Redesigning a minibinder against a GHMP kinase C-terminal domain-containing protein

The target is a GHMP kinase C-terminal domain-containing protein from Actinomycetota.

Target sequence: MEPLEQRPLDITLVVPPLVVSTPAVYRAWDELGGPRAHGPNDLEPAALLVQPLLARWRDRITEATGVAPTLAGSGAAWFLVGHHSLAAALPEATVVQTRTDRQQHAAGGR

Starting binder sequence: SNYLSELSLRIFLSLLDDTVKTGSLKALKAFKIIFINGDYEKPGKIAHKYAREKYKEEKDKEKKKIAKELKDFLKEYLLKNYGYKVKN

Predicted complex (target, then binder):
């Protein structure tokens, strides 16, 4: 069952001023042994090896909200479910509040 | 693919919509930062087609300018990273 996949979600996205190379994350993921059942994003440990400052941003977000964020894809962005007011706490980051749509425009286009 | 991979894609698509439908400069900036460091050939082609169509149909001057900026970013991204030429 995948209930979160099926319904619209309010999202707070935090994009730190960091560079995270997706190829480097996948190479690190391979070095760590590939697929792992660790938390909501298997790529997080690999991304943290490639760009350790992601962890400091994760911790700042957690302190400000009380909720641990999830890495979006391979990085460099973190997200939380819900709309959280983070812009003042994280002035260096781009903070976007958005909403996913159950019926996205991706029909047949993936 | 696991649900997390699909949720990340849904978030990227929501930024695309926010950029072209509402004219959000923050959404545009976030989209660019995420894409420039990633390996998004197929999502990039889809996003470019969408941004180009919205650019062509958009009547609001500010939204049209933002859609053009996104379209041009994706054209350059696809060319630079994959050698893939798309329509203006």
């Amino acid at each position: 069952m995948e209930p979160l996949e099926q319904r619209p979600l309010d999202i707070t996205l935090v994009v730190p001023p960091l560079v995270v190379s997706t190829p480097a994350v996948y190479r690190a993921w391979d070095e760590l042994g590939g697929p792992r059942a660790h938390g909501p994003n298997d790529l997080e440990p690999a991304a943290l090896l490639v760009q350790p400052l992601l962890a400091r941003w994760r911790d700042r977000i957690t302190e400000a909200t009380g909720v641990a964020p999830t890495l979006a894809g391979s990085g460099a962005a973190w997200f939380l479910v819900g709309h959280h007011s983070l812009a003042a706490a994280l002035p260096e980051a781009t903070v976007v509040q958005t909403r996913t749509d159950r019926q996205q425009h991706a029909a047949g286009g993936r | 693919s696991n649900y997390l991979s699909e949720l990340s894609l849904r978030i990227f698509l929501s930024l695309l919509d926010d950029t072209v439908k509402t004219g959000s400069l923050k959404a545009l900036k976030a989209f660019k930062i995420i894409f420039i460091n990633g390996d998004y050939e197929k999502p990039g082609k889809i996003a470019h087609k969408y941004a180009r169509e919205k650019y062509k149909e958009e009547k609001d001057k500010e939204k049209k300018k933002i859609a053009k900026e996104l379209k041009d970013f994706l054209k350059e991204y696809l060319l630079k990273n994959y050698g893939y030429k798309v329509k203006n």

Every structure described here, and every gain, loss or tie in binding, is computed rather than measured.

Round 1 makes the substitutions Ile11Trp and Lys26Met in the starting binder. The thing to know about this pair is that it greatly weakens the predicted interaction. Binder Ile11, in helix 1, sits against target Ile11, Leu13 and Phe79, whereas Lys26, in helix 2, only grazes the target. The variant cannot be placed reliably, perhaps because tryptophan is too bulky for that hydrophobic patch.

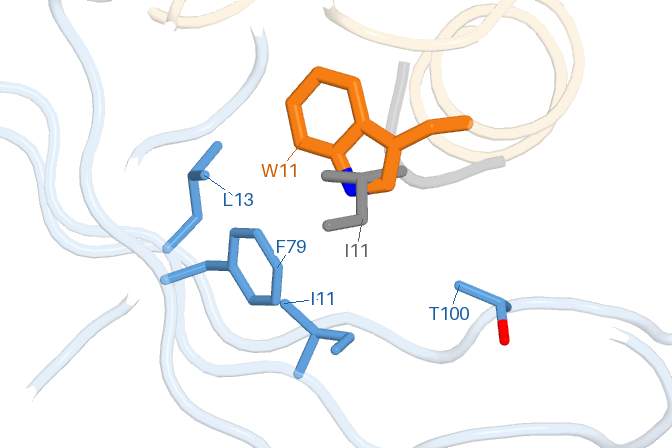
Ile11Trp overlaid on the earlier pose, with the old side chain gray, the new one orange, and target Ile11, Leu13 and Phe79 blue. The close-ups each come from a single predicted structure, whose polar contacts are dashed; some don't hold up in repeat predictions, and the text doesn't count them.

In round 2, the Arg10Met and Leu13Ile variant's affinity is estimated to be lower than the starting design's. Binder Arg10 hydrogen-bonds to target Thr100 and the backbone of Glu5 and Arg7, while methionine keeps only the packing against Thr100. Binder position 13 also loses target Gln104. A nonpolar residue may suit position 10 poorly, though either change could be responsible.

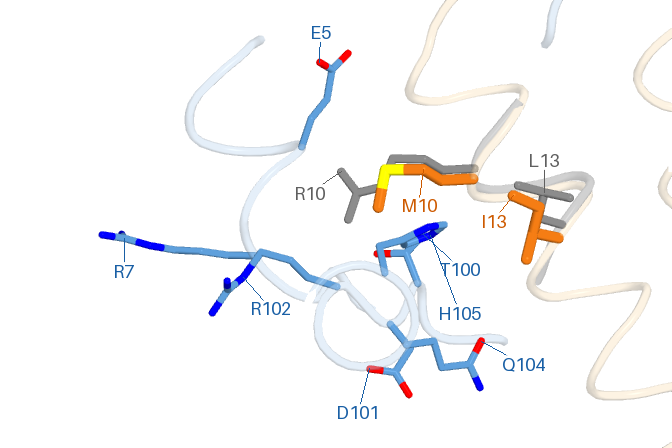
Arg10Met and Leu13Ile near target Glu5, Arg7, Thr100 and Gln104.

With Ser8Leu, Ser14Ala and Ile33Ala in round 3, predicted affinity rises. Binder position 8 trades a hydrogen bond to the backbone of target Gly73 for packing against Ala72. Position 14 gives up its bond to target Thr98, and position 33 loosens from target Val15. Added hydrophobic contact may help, but the binder also shifts, so credit is uncertain. This variant becomes the current lead.

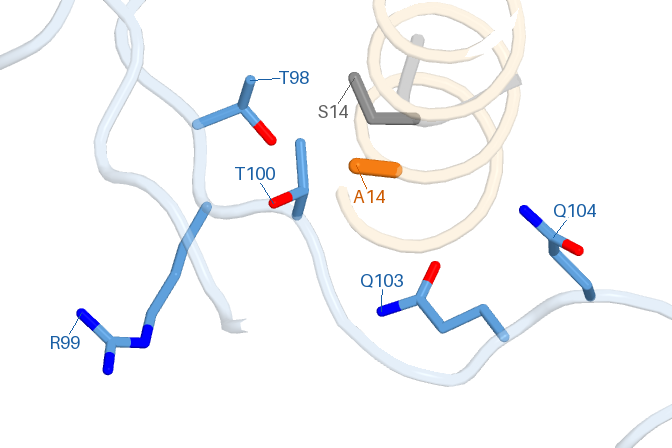
Ser14Ala beside target Thr98, Arg99 and Thr100.

Round 4 tries Ile34Asp, Asn37Tyr and Glu53Gln. In a word, the prediction is worse. The binder shifts, and its Tyr37 hydrogen-bonds to target Asn41 and the Asp42 backbone, but position 34 loses its packing against target Val15. Position 53 stays out of the interface. Putting a charge near nonpolar surface may cost more than the new bonds return.

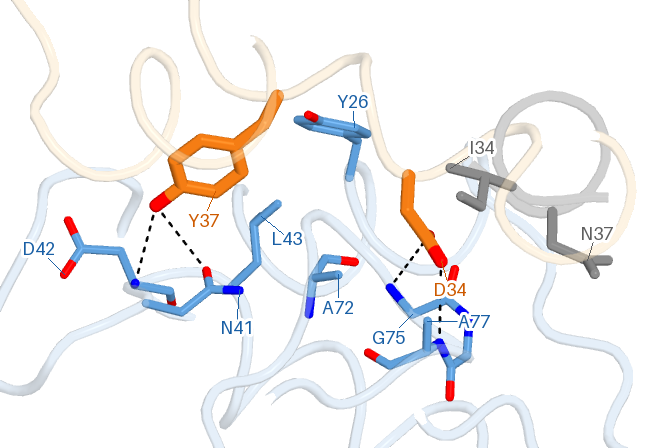
Asn37Tyr and Ile34Asp near target Asn41, Asp42, Leu43 and Ala77, with the old binder overlaid on the new pose.

Round 5's variant, Arg10Lys with Asp18Tyr and Lys26Phe, is predicted to be strongly affinity-lowering. In the current lead, Arg10 makes a network of hydrogen bonds, Asp18 bonds to target Thr98, and Lys26 skims target Val95. No dependable complex emerges, possibly because lysine and tyrosine cannot reproduce the geometry of those bonds.

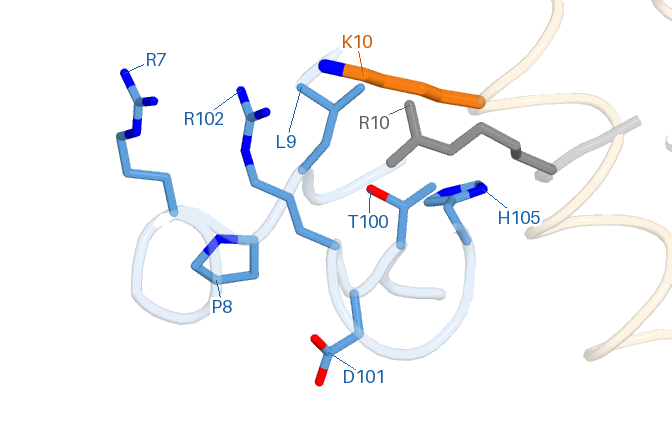
Arg10Lys near target Arg7, Thr100 and Asp101.

What Leu4Val, Leu7Met and Ala14Val do to modelled binding in round 6 is sharply reduce it. Both binder leucines rest against target Phe79, and binder Ala14 lies beside the target strand carrying Thr98. The variant's placement is uncertain, but it may disturb the packing around the aromatic ring or crowd the strand. Valine is also a poor helix former.

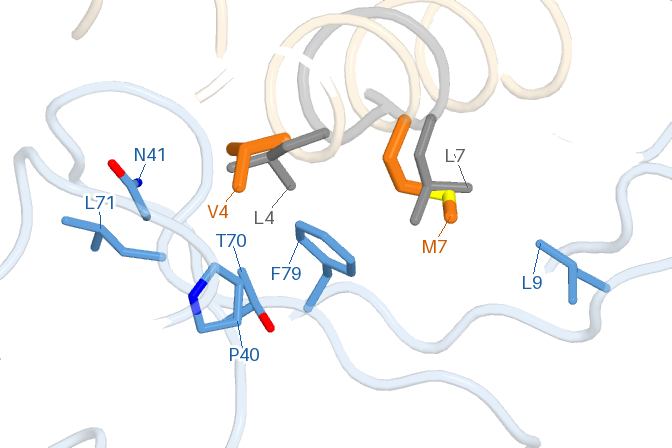
Leu4Val and Leu7Met near target Leu9, Asn41 and Phe79.

Round 7 brings Leu8Trp, Ile11Val and Ile34Ser, which together greatly weaken the predicted interaction. The original residues all cover nonpolar target surface: position 8 at Ala72, position 11 at Ile11, Leu13 and Phe79, and position 34 at Val15. Enlarging one while shrinking the others plausibly spoils the fit, though there is no trustworthy structure to show how.

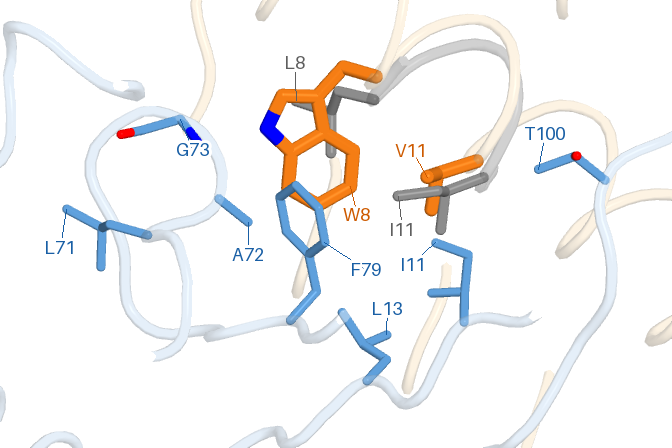
Leu8Trp and Ile11Val near target Ile11, Leu13, Ala72 and Phe79.

In round 8, affinity with Leu4Val, Ile34Ser and Lys49Val is estimated to be lower than the current lead's. Binder Val4 meets target Pro40 instead of Asn41 and Phe79, and binder Ser34 only brushes target Val15. Binder Val49 gains a contact with target Gly108, which apparently cannot make up for the lost hydrophobic packing.

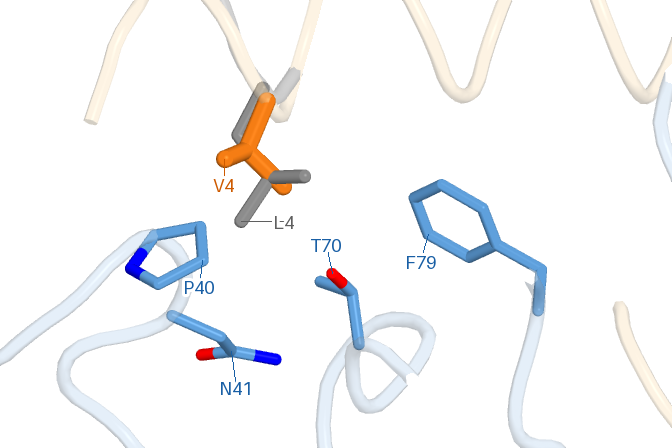
Leu4Val near target Pro40, Asn41 and Phe79.

With Tyr40Phe and Ala47Leu in round 9, computed affinity rises. Without its hydroxyl, binder loop residue 40 exchanges a hydrogen bond to the backbone of target Ala72 for packing against Gly73. Target Val96 now meets binder Lys26 rather than Leu15. Position 47, in helix 3, has no lasting target contact, so any contribution may come through the binder's own fold. Both substitutions are kept.

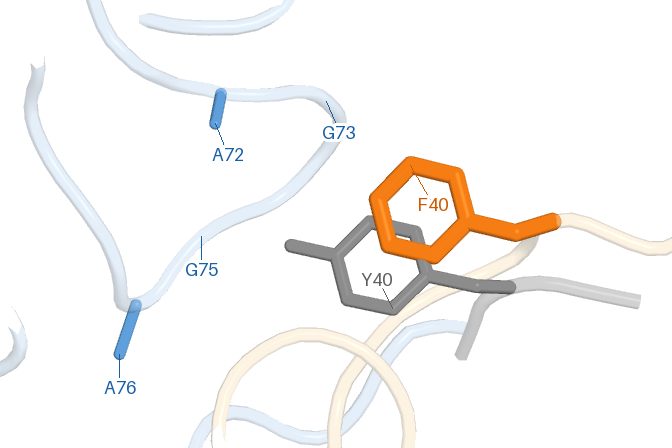
Tyr40Phe beside target Ala72 and Gly73.

Round 10 tries Arg10Gln and Tyr50Gln, and the word for their predicted effect is neutral. Binder Gln10 still leans on target Thr100 but lacks arginine's hydrogen bonds, while position 50 loses a faint contact with target Gly109. Those bonds therefore look dispensable, at least when the replacement is polar. The current lead is unchanged.

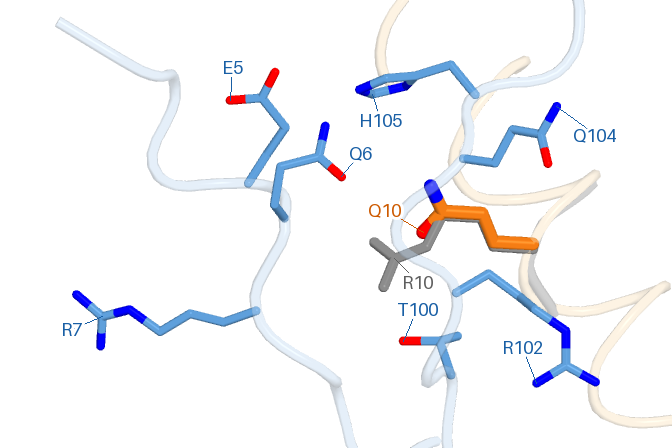
Arg10Gln near target Glu5, Gln6, Arg7 and Thr100.

Round 11's variant, Leu9His with Leu15Asp, is computed to be strongly affinity-lowering. Binder Leu9 lightly touches target His105, as Leu15 does target Leu13, Val96 and Thr98, and the variant has no convincing bound position. Such light contacts hardly explain the drop, but burying aspartate's charge beside nonpolar residues could.

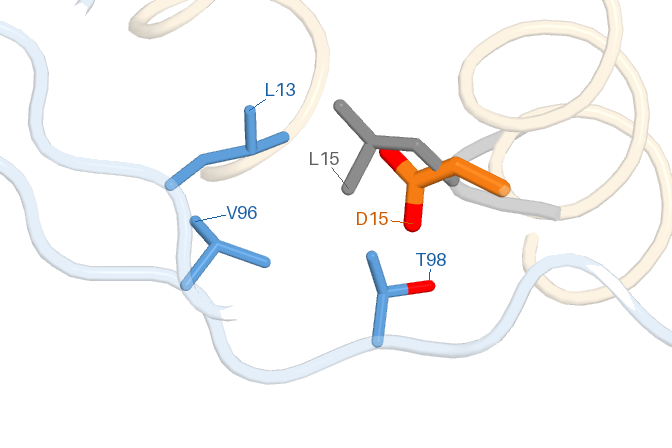
Leu15Asp facing target Leu13, Val96 and Thr98.

What Asp39Ile, Phe40Tyr and Asn81Lys do to predicted binding in round 12 is reduce it. Binder position 39 lets go of target Thr22 and Tyr26, and position 40 leaves target Gly73 without regaining its earlier hydrogen bond. Binder Asn37 also loses its backbone bond to target Thr22, while position 81 remains uninvolved. The loop seems to disengage.

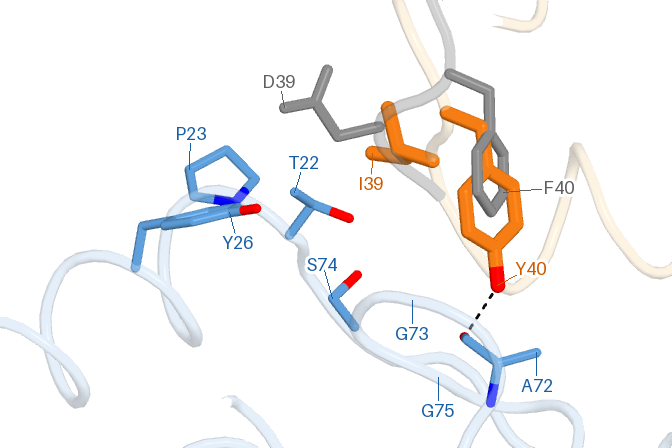
Phe40Tyr and Asp39Ile near target Thr22, Tyr26 and Gly73.

Round 13 introduces Leu9Gly, Asn37His and Pro43Lys. The thing to know about this set is that it strengthens the predicted interaction. Binder His37 keeps the backbone bond to target Thr22 and adds side-chain hydrogen bonds to Thr22 and the Val20 backbone. Elsewhere, binder Ala14 and Leu15 settle against target Thr98 and binder Lys29 bonds to target Thr94, although binder Lys26 and Ile34 lose some contacts. Histidine's ring, both donor and acceptor, is a plausible cause, but Gly9 and Lys43 could help without touching the target. All three are carried forward.

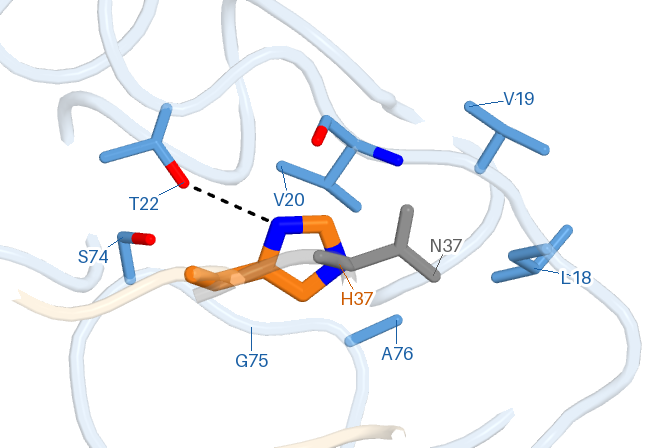
Asn37His beside target Val20 and Thr22.

In round 14, affinity with Leu4Asn, Ala14Ile and Leu15Arg is estimated to be far below the current lead's. Binder Leu4 covers target Asn41 and Phe79, Ala14 fits against target Thr98, and Leu15 spans target Leu13 and Thr98. No reliable arrangement is found. Polar groups on hydrophobic surface and crowding at position 14 are both possible causes.

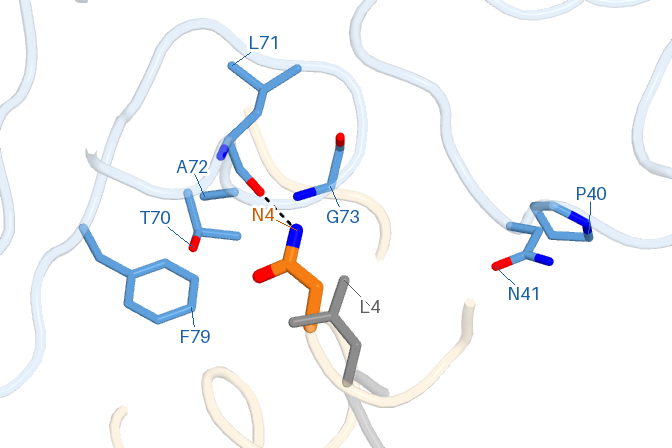
Leu4Asn near target Pro40, Asn41 and Phe79.

With Tyr3Lys and Leu15Gln in round 15, predicted affinity falls steeply, and the binder's position becomes uncertain. Binder Tyr3 has no persistent target contact, so suspicion falls on losing Leu15 from target Leu13 and Thr98. Aspartate, arginine and glutamine at position 15 all accompany large losses, suggesting a need for a nonpolar side chain.

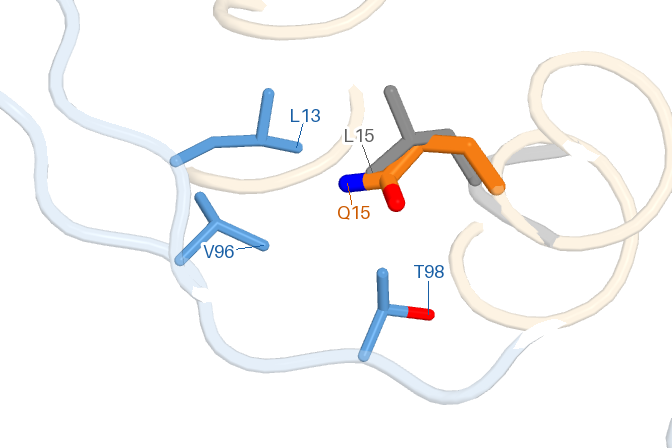
Leu15Gln overlaid on the earlier pose, with target Leu13, Val96 and Thr98.

Round 16 tries Lys32Ile and His37Asn. Summed up briefly, the prediction is much worse. Binder Lys32 lies outside the interface, while His37 bonds to target Val20 and Thr22, and the variant yields no credible complex. Losing histidine's bonds may matter, but earlier leads manage with asparagine, so the contacts do not fully explain a drop this large.

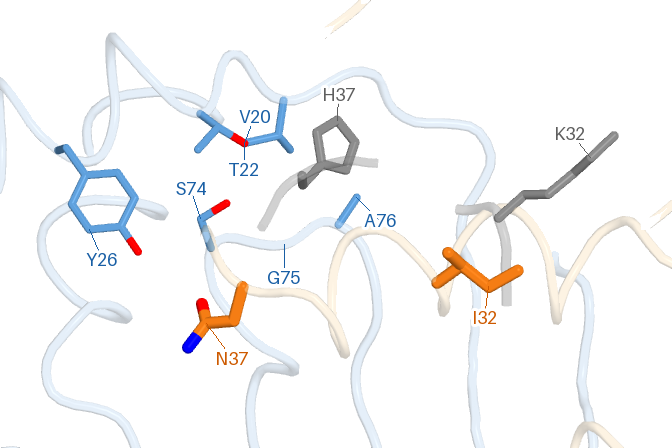
His37Asn and Lys32Ile overlaid on the earlier pose, with target Val20, Thr22 and Tyr26.

Round 17's variant, Leu7Ala with Ala14Ser and Asp18Glu, is predicted to be strongly affinity-lowering. Binder Leu7 contacts target Phe79, Ala14 nestles against target Thr98, and Asp18 bonds to that threonine and forms a salt bridge with target Arg102. The variant cannot be positioned with confidence. Since the starting design accommodates Ser14, lost leucine packing or an overlong acidic side chain seems the likelier cause.

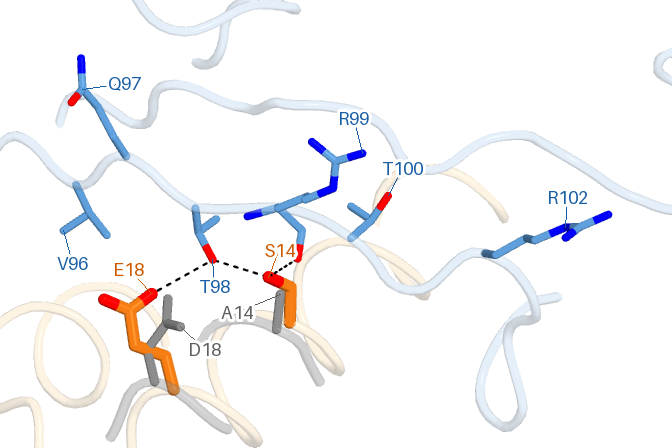
Ala14Ser and Asp18Glu near target Thr98 and Arg102.

The best design overall comes from round 13 and is predicted to bind far better than the start. It carries Ser8Leu, Leu9Gly, Ser14Ala, Ile33Ala, Asn37His, Tyr40Phe, Pro43Lys and Ala47Leu, and its interface is modelled with confidence.

Final binder sequence: SNYLSELLGRIFLALLDDTVKTGSLKALKAFKAIFIHGDFEKKGKILHKYAREKYKEEKDKEKKKIAKELKDFLKEYLLKNYGYKVKN

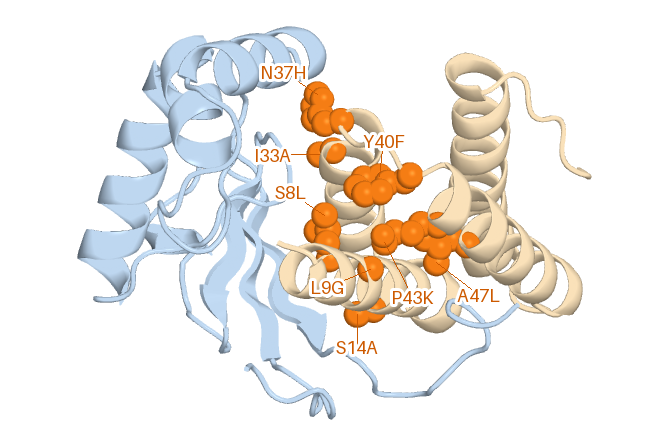
The final complex, with the target pale blue, the binder pale orange, and side chains that differ from the start as orange spheres.

The predictions favor a binder whose first helix lays aliphatic side chains on the target's strands: Leu4 and Leu7 on target Phe79, Ile11 on target Ile11, Leu13 and Phe79, and Leu15 on target Leu13 and Thr98. Alongside, they favor a small alanine at binder position 14 and an aspartate at 18 that reaches target Thr98 and Arg102. Position 10 appears to accept arginine or glutamine. Further along the binder, they favor isoleucine at 34 against target Ala72 and Ala77, histidine at 37 bonding to target Val20 and Thr22, and phenylalanine at 40. Binder Lys26, Lys29 and Ala30 add contacts around target Thr94 and Val96.

They disfavor polar or charged residues at binder positions 15 and 34, shorter side chains at 4 and 7, branched ones at 14, and a change of size at 11. Because every round combines substitutions, each of these preferences remains an inference.